# Sequence determinants of a nanobody interface with an OmpR family regulator

The target is a DNA-binding response regulator of the OmpR family from Aurantimonadaceae, and the sequence used may represent a single domain. The site centers on a helix bearing Ser43, Gln44, Ile48 and Arg51 and a strand bearing Asp35, Thr37 and Val39, with Phe19 and Leu20 on another helical stretch.

Target sequence: MVNGKGLAGKKVLVVEDEFLVALDLETELEEYGADVTCVSTLSQAKGIAERGGFDAAVLDLNLHGEPSYPVADLLRDRSVPFLFHTGQGEKSDLMRRYPGVVVCNKPCDGQRLAANLRDVIERN

The binder is a 119-residue nanobody, numbered sequentially rather than by an antibody convention.

Starting sequence: QVQLVESGGGLVQPGGSLRLSCAASGSISTPEIMGWYRQAPGEQRESVASMLIDGSTDYADSVKGRFTISRDNAKNTVALQMNSLKPEDTAVYYCHAFLWLRDRYREYWGQGTQVTVSS

Co-folded model of the target and the binder:
Amino acid sequence: MVNGKGLAGKKVLVVEDEFLVALDLETELEEYGADVTCVSTLSQAKGIAERGGFDAAVLDLNLHGEPSYPVADLLRDRSVPFLFHTGQGEKSDLMRRYPGVVVCNKPCDGQRLAANLRDVIERN
Amino acid sequence: QVQLVESGGGLVQPGGSLRLSCAASGSISTPEIMGWYRQAPGEQRESVASMLIDGSTDYADSVKGRFTISRDNAKNTVALQMNSLKPEDTAVYYCHAFLWLRDRYREYWGQGTQVTVSS
């Protein structure tokens, strides 16, 4: 249901430790009009998220062997919607920890990702 | 306009040391994050070390205990002290910064400096 400009003017935080995956996500989301900030470590993500100003976030669960829960918790406490972009087999644990969270399993194409982001932003 | 200018790369023998430096010129505010990435031939660029404005640090597991990042927030500079260098550390090292400008983060990259560890 998201058109080609469904994220126009939206500021999106992407937390992804693989450089080329992060670049692909940024490129895809920018095609839908998003202003994307990509960070690759837990510490970077927490530091940038604490300033605020994001409409939504895309989180990988595993950042160089550390879970992204501290970032997800910070975003939840600030009522910033997020979804997980992560591998198979992690969805049930994530939904247990964050009831109702959207999980887009890798591989997740840009159209699906953008639609999910639009949905979580609109329901917030 | 913000530019990142690196220095300090070169050729060194295994076990040796190098110090990389980077200055953010043209900046009107202190970068929120400054750090270093590296890219070896045929590999993806990877984070090596970063330091937030509050002094918090990250290191890649492969460099912990050998590399030390430091910054001078007043001068907008970051340095990477690299000790006990190994052939696996051979790469182009890129200075990296996030700067908050108005209501958005801006990302900046240096041109890269070659580090070669070889006997």

All structures and binding effects here are computed, and none has been checked by experiment. Each design adds one mutation to the parent sequence, meaning the best design up to that point, and is compared with it.

## 1. S29F in CDR1

Predicted binding by the S29F variant surpasses that of the parent sequence. Neither the small, polar serine nor the aromatic phenylalanine touches the target consistently, so the contacts do not explain the gain. S29F is carried forward.

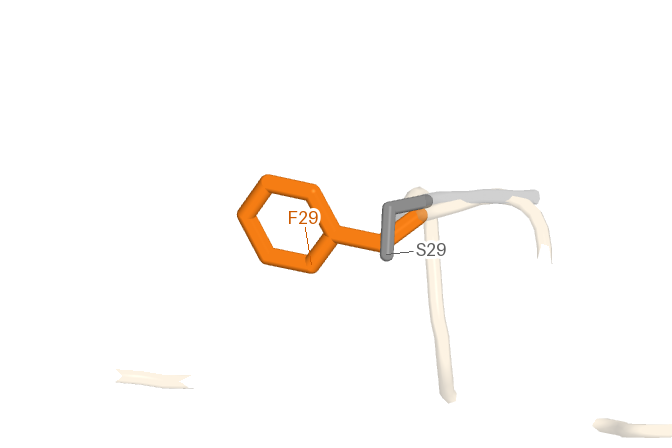
S29F, with no target residue near enough to draw; close-ups show the old side chain in gray, the new in orange and target residues in blue. In every panel, a dashed line is a polar contact in that particular model; only those that persist from model to model count as bonds in the text.

## 2. D58T in CDR2

With D58T, predicted binding falls far below that of the parent sequence. The binder's Asp58 hydrogen-bonds to target Thr41 and rests against both Thr41 and Ser43, whereas the variant cannot be placed reliably. Threonine's branched, neutral side chain is probably a poor substitute for a carboxylate facing these hydroxyl-bearing residues. Asp58 stays.

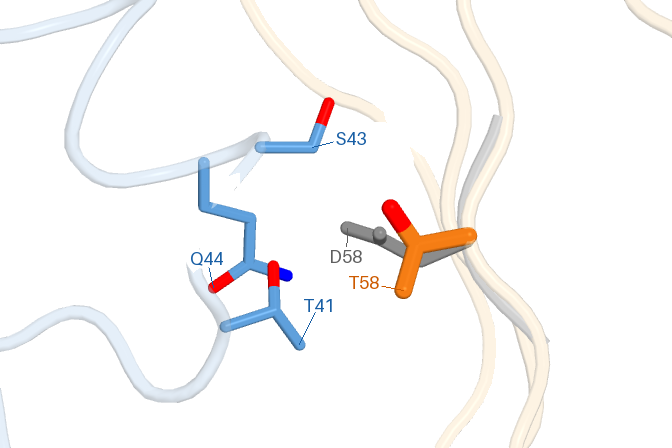
D58T laid onto the parent's pose, beside target Thr41, Ser43 and Gln44.

## 3. I53E in CDR2

Applied to the parent sequence, I53E is predicted to disfavor binding strongly. Neither residue has a persistent contact with the target, leaving the loss unexplained at the interface. Exchanging a hydrophobic side chain for a charged one might disturb the binder's own loops. Ile53 is retained.

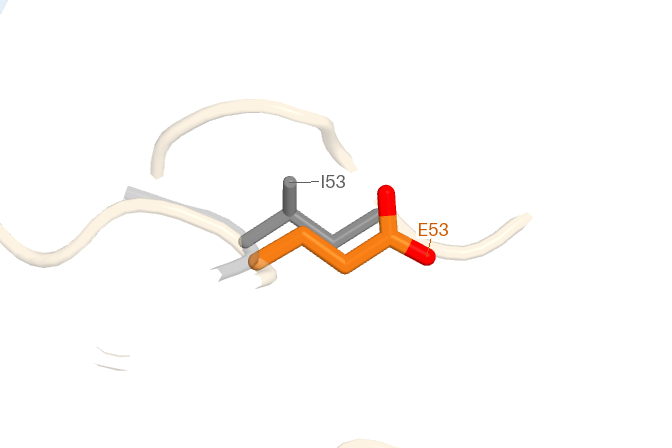
I53E, with no target residue within drawing range.

## 4. R104A in CDR3

R104A is predicted to be highly detrimental to binding the target. The binder's Arg104 forms a salt bridge with target Asp35, and the alanine variant has no dependable modeled position. A methyl group offers neither charge nor reach, suggesting that the ion pair helps anchor CDR3. Arginine is kept.

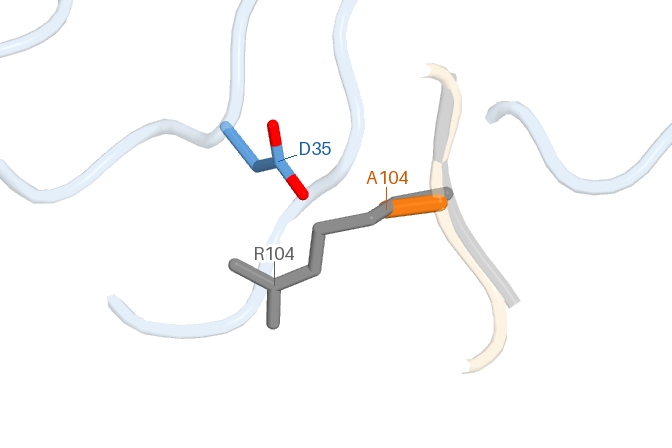
R104A beside target Asp35.

## 5. Y105Q in CDR3

Predicted binding goes down sharply with Y105Q. The binder's Tyr105 lies against target Thr37, Ile48 and Arg51 and hydrogen-bonds to Arg51; with glutamine, the arrangement of the complex becomes uncertain. Glutamine can form hydrogen bonds but lacks the broad ring that probably suits this partly nonpolar surface. The mutation is discarded.

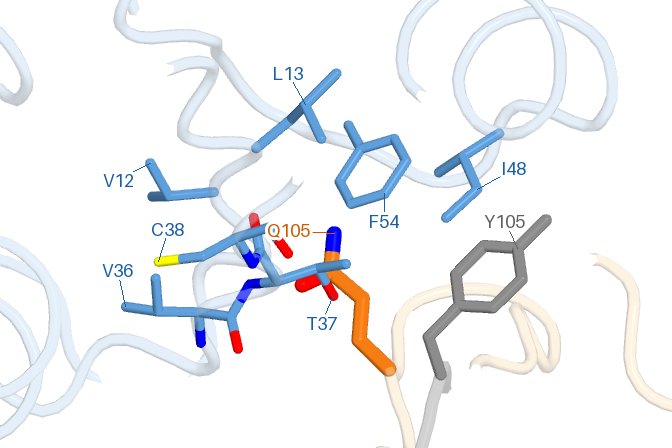
Y105Q laid onto the parent's pose, near target Thr37, Ile48 and Phe54.

## 6. I33L in CDR1

Put simply, I33L is expected to make the binder hold the target much less tightly. Its Ile33 sits against Gln44 and Ile48 of the target helix, while the leucine variant yields no trustworthy placement. Because these side chains are isomers, the likely cause is shape: leucine branches one carbon farther from the backbone. Ile33 stays.

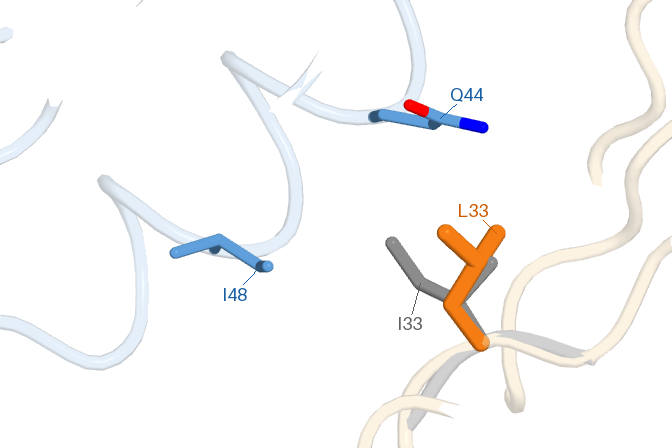
I33L laid onto the parent's pose, beside target Gln44 and Ile48.

## 7. L52P in CDR2

Predicted binding by the L52P variant trails far behind that of the parent sequence. The binder's Leu52 touches target Ser43, but the proline variant is not modeled in any convincing orientation. Proline shortens the side chain's reach, removes a backbone hydrogen-bond donor and may distort CDR2. It is not adopted.

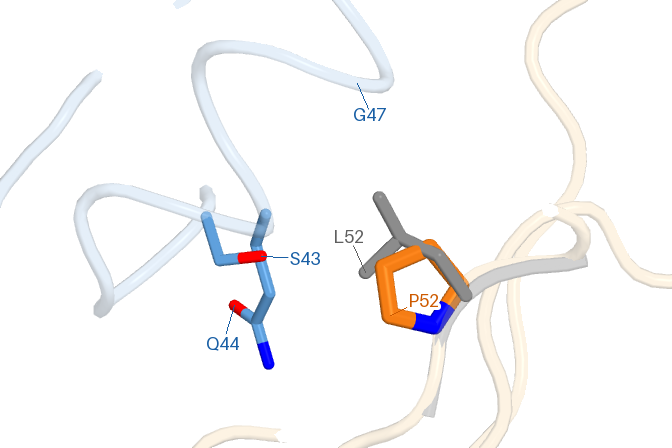
L52P laid onto the parent's pose, near target Ser43, Gln44 and Gly47.

## 8. L52F in CDR2

L52F also sends predicted binding far below that of the parent sequence. Phenylalanine preserves the hydrophobicity of the leucine beside target Ser43, yet its complex is again uncertain. Taken with the proline result, this suggests that the position needs leucine's particular size and flexibility. Leu52 remains.

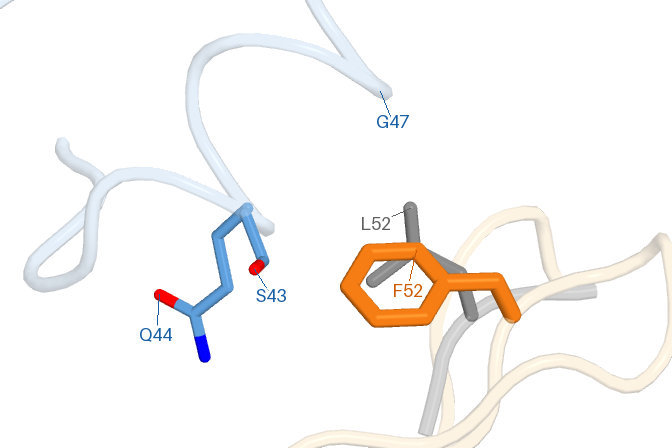
L52F near target Ser43, Gln44 and Gly47.

## 9. W100N in CDR3

In the parent sequence, W100N strongly disfavors predicted binding. The binder's Trp100 rests on target Arg51, and no reliable binding geometry emerges with asparagine. An indole can cover arginine's long side chain and may interact with its positive charge, which a small amide would do poorly. Tryptophan is retained.

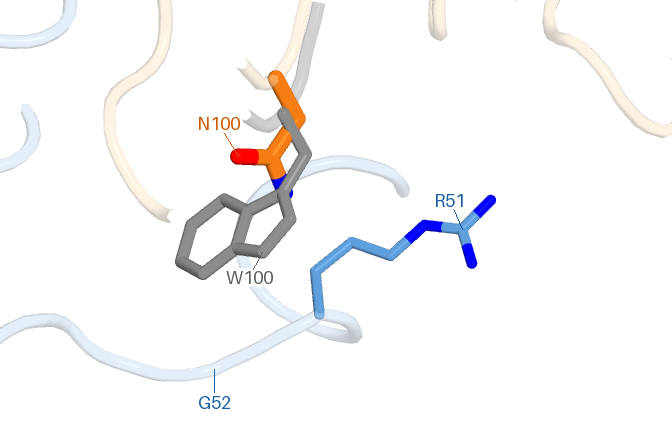
W100N beside target Arg51 and Gly52.

## 10. F98L in CDR3

F98L is predicted to be beneficial for binding the target. The binder's Phe98 contacts target Thr37 and Val39, whereas Leu98 contacts Thr37 and Ile48. The smaller aliphatic group may fit better between strand and helix. The gain comes despite the loss of hydrogen bonds from the binder's Asp103 backbone to target Lys11 and from its Tyr105 to target Arg51. F98L joins S29F in the parent sequence.

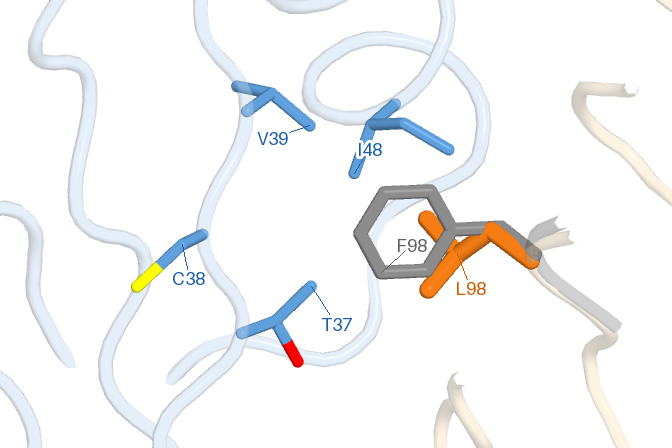
F98L among target Thr37, Cys38, Val39 and Ile48.

## 11. S56T in CDR2

Predicted binding goes up with S56T. The binder's Ser56 only grazes target Ser43, and Thr56 makes no lasting contact, so the interface does not account for the improvement. The added methyl group could influence the loop's conformation. S56T is carried forward.

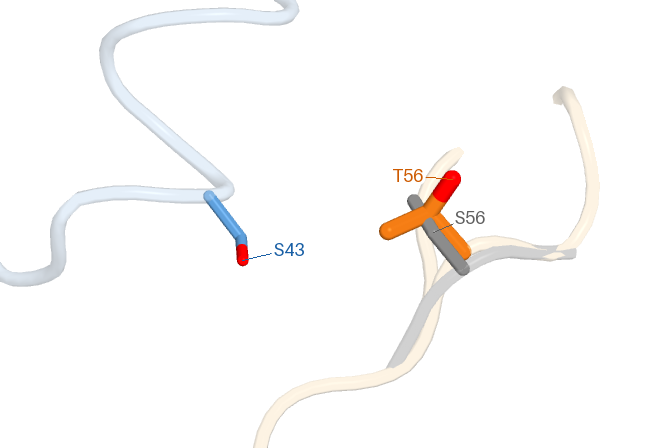
S56T near target Ser43.

## 12. I33W in CDR1

I33W is expected to leave the binder gripping the target far more weakly. Isoleucine's contacts with target Gln44 and Ile48 give way to an unresolved binding mode. Since both the bulky indole and the similarly sized leucine fare badly, this position appears to demand a close match in shape. Ile33 is kept.

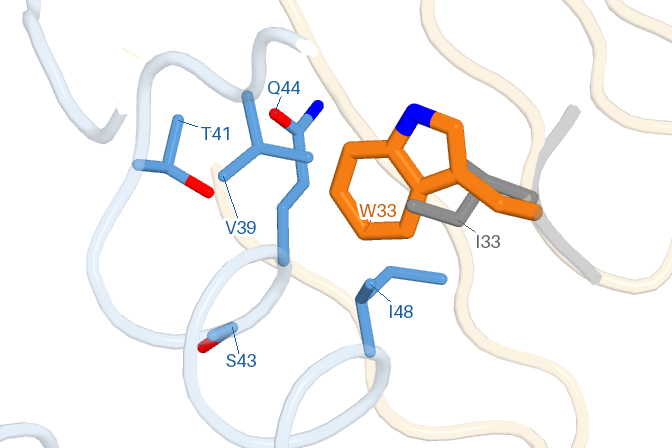
I33W laid onto the parent's pose, near target Val39, Gln44 and Ile48.

## 13. Y105D in CDR3

Modeled binding by the Y105D variant falls well short of the parent's. The binder's Tyr105 now touches target Thr37, Ile48, Arg51 and Phe54 and hydrogen-bonds to the Gly52 backbone. The aspartate variant cannot be positioned with confidence. Although Arg51 offers an opposite charge, a short carboxylate is probably ill suited to the surrounding nonpolar groups. Tyrosine stays.

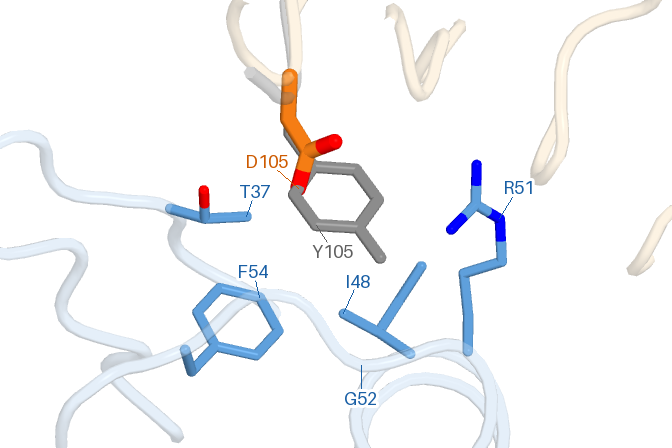
Y105D laid onto the parent's pose, near target Thr37, Ile48, Arg51, Gly52 and Phe54.

## 14. E107Q in CDR3

With E107Q, predicted binding is roughly level with that of the parent sequence. Glutamate and glutamine each just brush target Cys38, suggesting that the negative charge matters little at this peripheral position. The parent sequence is unchanged.

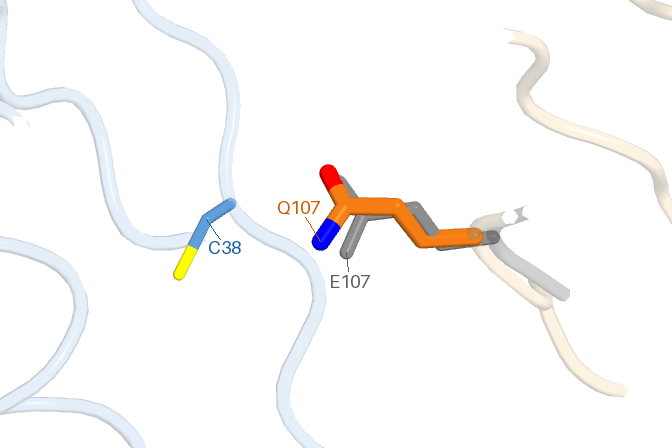
E107Q near target Cys38.

## 15. R102E in CDR3

Applied to the parent sequence, R102E is predicted to be about binding-neutral. Neither side chain engages the target steadily, which may be why even a charge reversal is tolerated. The mutation is not carried forward.

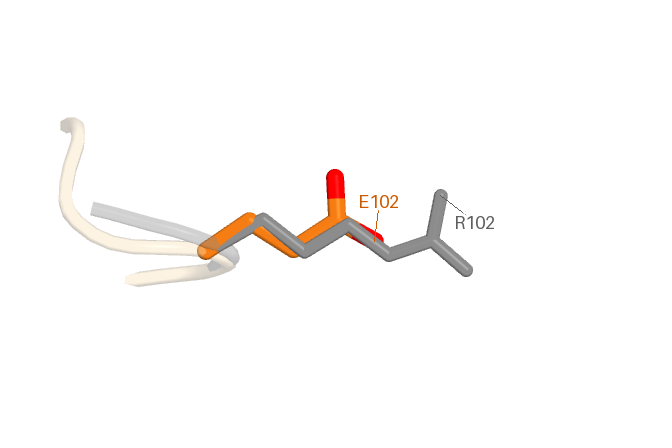
R102E, with no target residue close enough to show.

## 16. Y105R in CDR3

Y105R is predicted to be severely detrimental to binding. Arginine maintains none of tyrosine's contacts, and the binder shifts on the target. Its Trp100 leaves target Arg51, and its Arg104 loses the salt bridge to target Asp35. A flexible cation probably cannot replace the ring on this patch and may be repelled by Arg51. Tyr105 is retained.

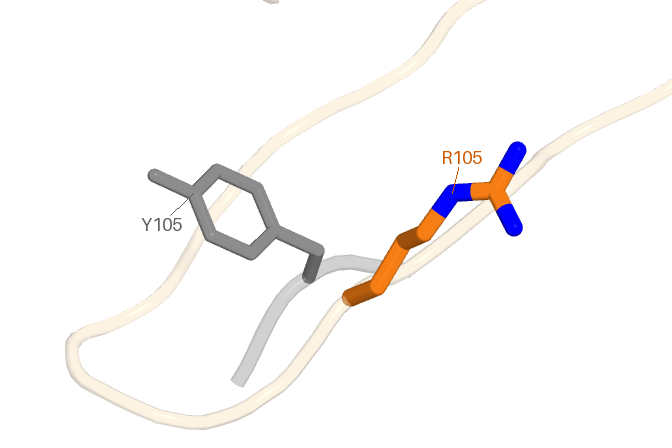
Y105R with the parent laid onto the new pose and no target residue near enough to draw.

## 17. Y105I in CDR3

Predicted binding goes down with Y105I, though less steeply than with the other replacements here. Isoleucine keeps the contacts with target Thr37 and Ile48 but loses those with Arg51, Phe54 and the Gly52 backbone. The binder's Leu98 also parts from target Thr37. Hydrophobicity thus seems to supply part of tyrosine's contribution, with the ring's reach and hydroxyl adding the rest. Tyrosine remains.

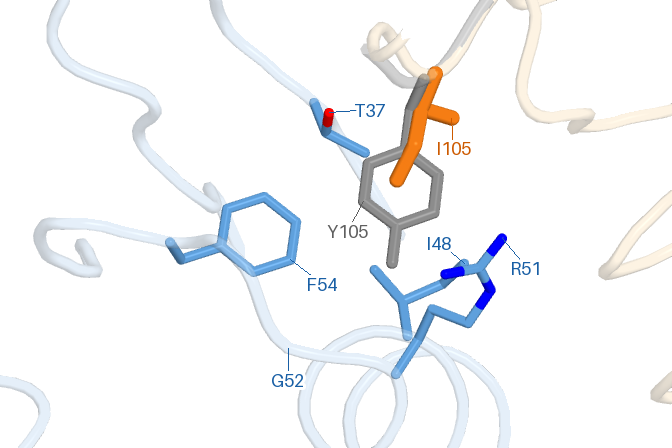
Y105I among target Thr37, Ile48, Arg51, Gly52 and Phe54.

## The final design

The best design overall is design 11, which carries S29F, F98L and S56T. Its predicted binding is far better than that of the starting sequence, and its interface is modeled with confidence.

Final sequence: QVQLVESGGGLVQPGGSLRLSCAASGSIFTPEIMGWYRQAPGEQRESVASMLIDGTTDYADSVKGRFTISRDNAKNTVALQMNSLKPEDTAVYYCHALLWLRDRYREYWGQGTQVTVSS

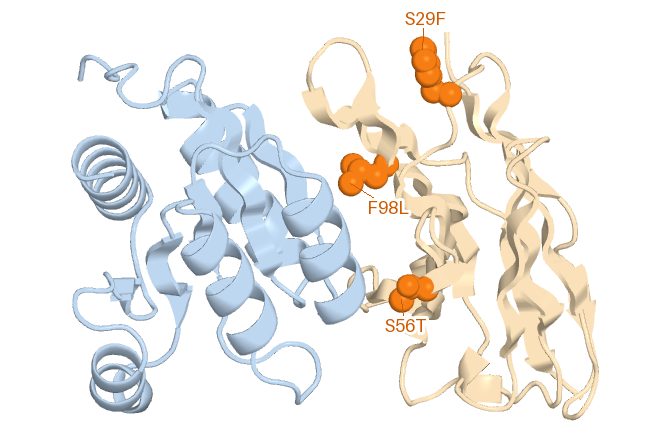
The final complex, with the target in pale blue, the binder in pale orange and side chains that differ from the start as orange spheres.

## What the target asks of a binder

The predictions favor a closely fitted hydrophobic group of residues around target Thr37 and Ile48. On the binder, this means isoleucine at 33, leucine in preference to phenylalanine at 98, and tyrosine at 105. Beside them, Trp100 covers target Arg51, while Arg104 pairs with target Asp35 and Asp58 hydrogen-bonds to target Thr41.

Other contacts persist but are not probed by mutation. The binder's Glu32 forms a salt bridge with target Arg51, and its Tyr37 and Ser50 hydrogen-bond to target Ser40 and Gln44, respectively. Its framework residues Gln44, Arg45 and Trp109 engage the region around target Phe19 and Leu20.

Outside the steady contacts, the predictions favor Phe29 and Thr56 and the retention of Leu52 and Ile53, while tolerating the charge changes tried at 102 and 107. They argue against reshaping binder positions 33 and 52, introducing an acid at 53, removing the charges at 58 and 104, or giving up the aromatic rings at 100 and 105.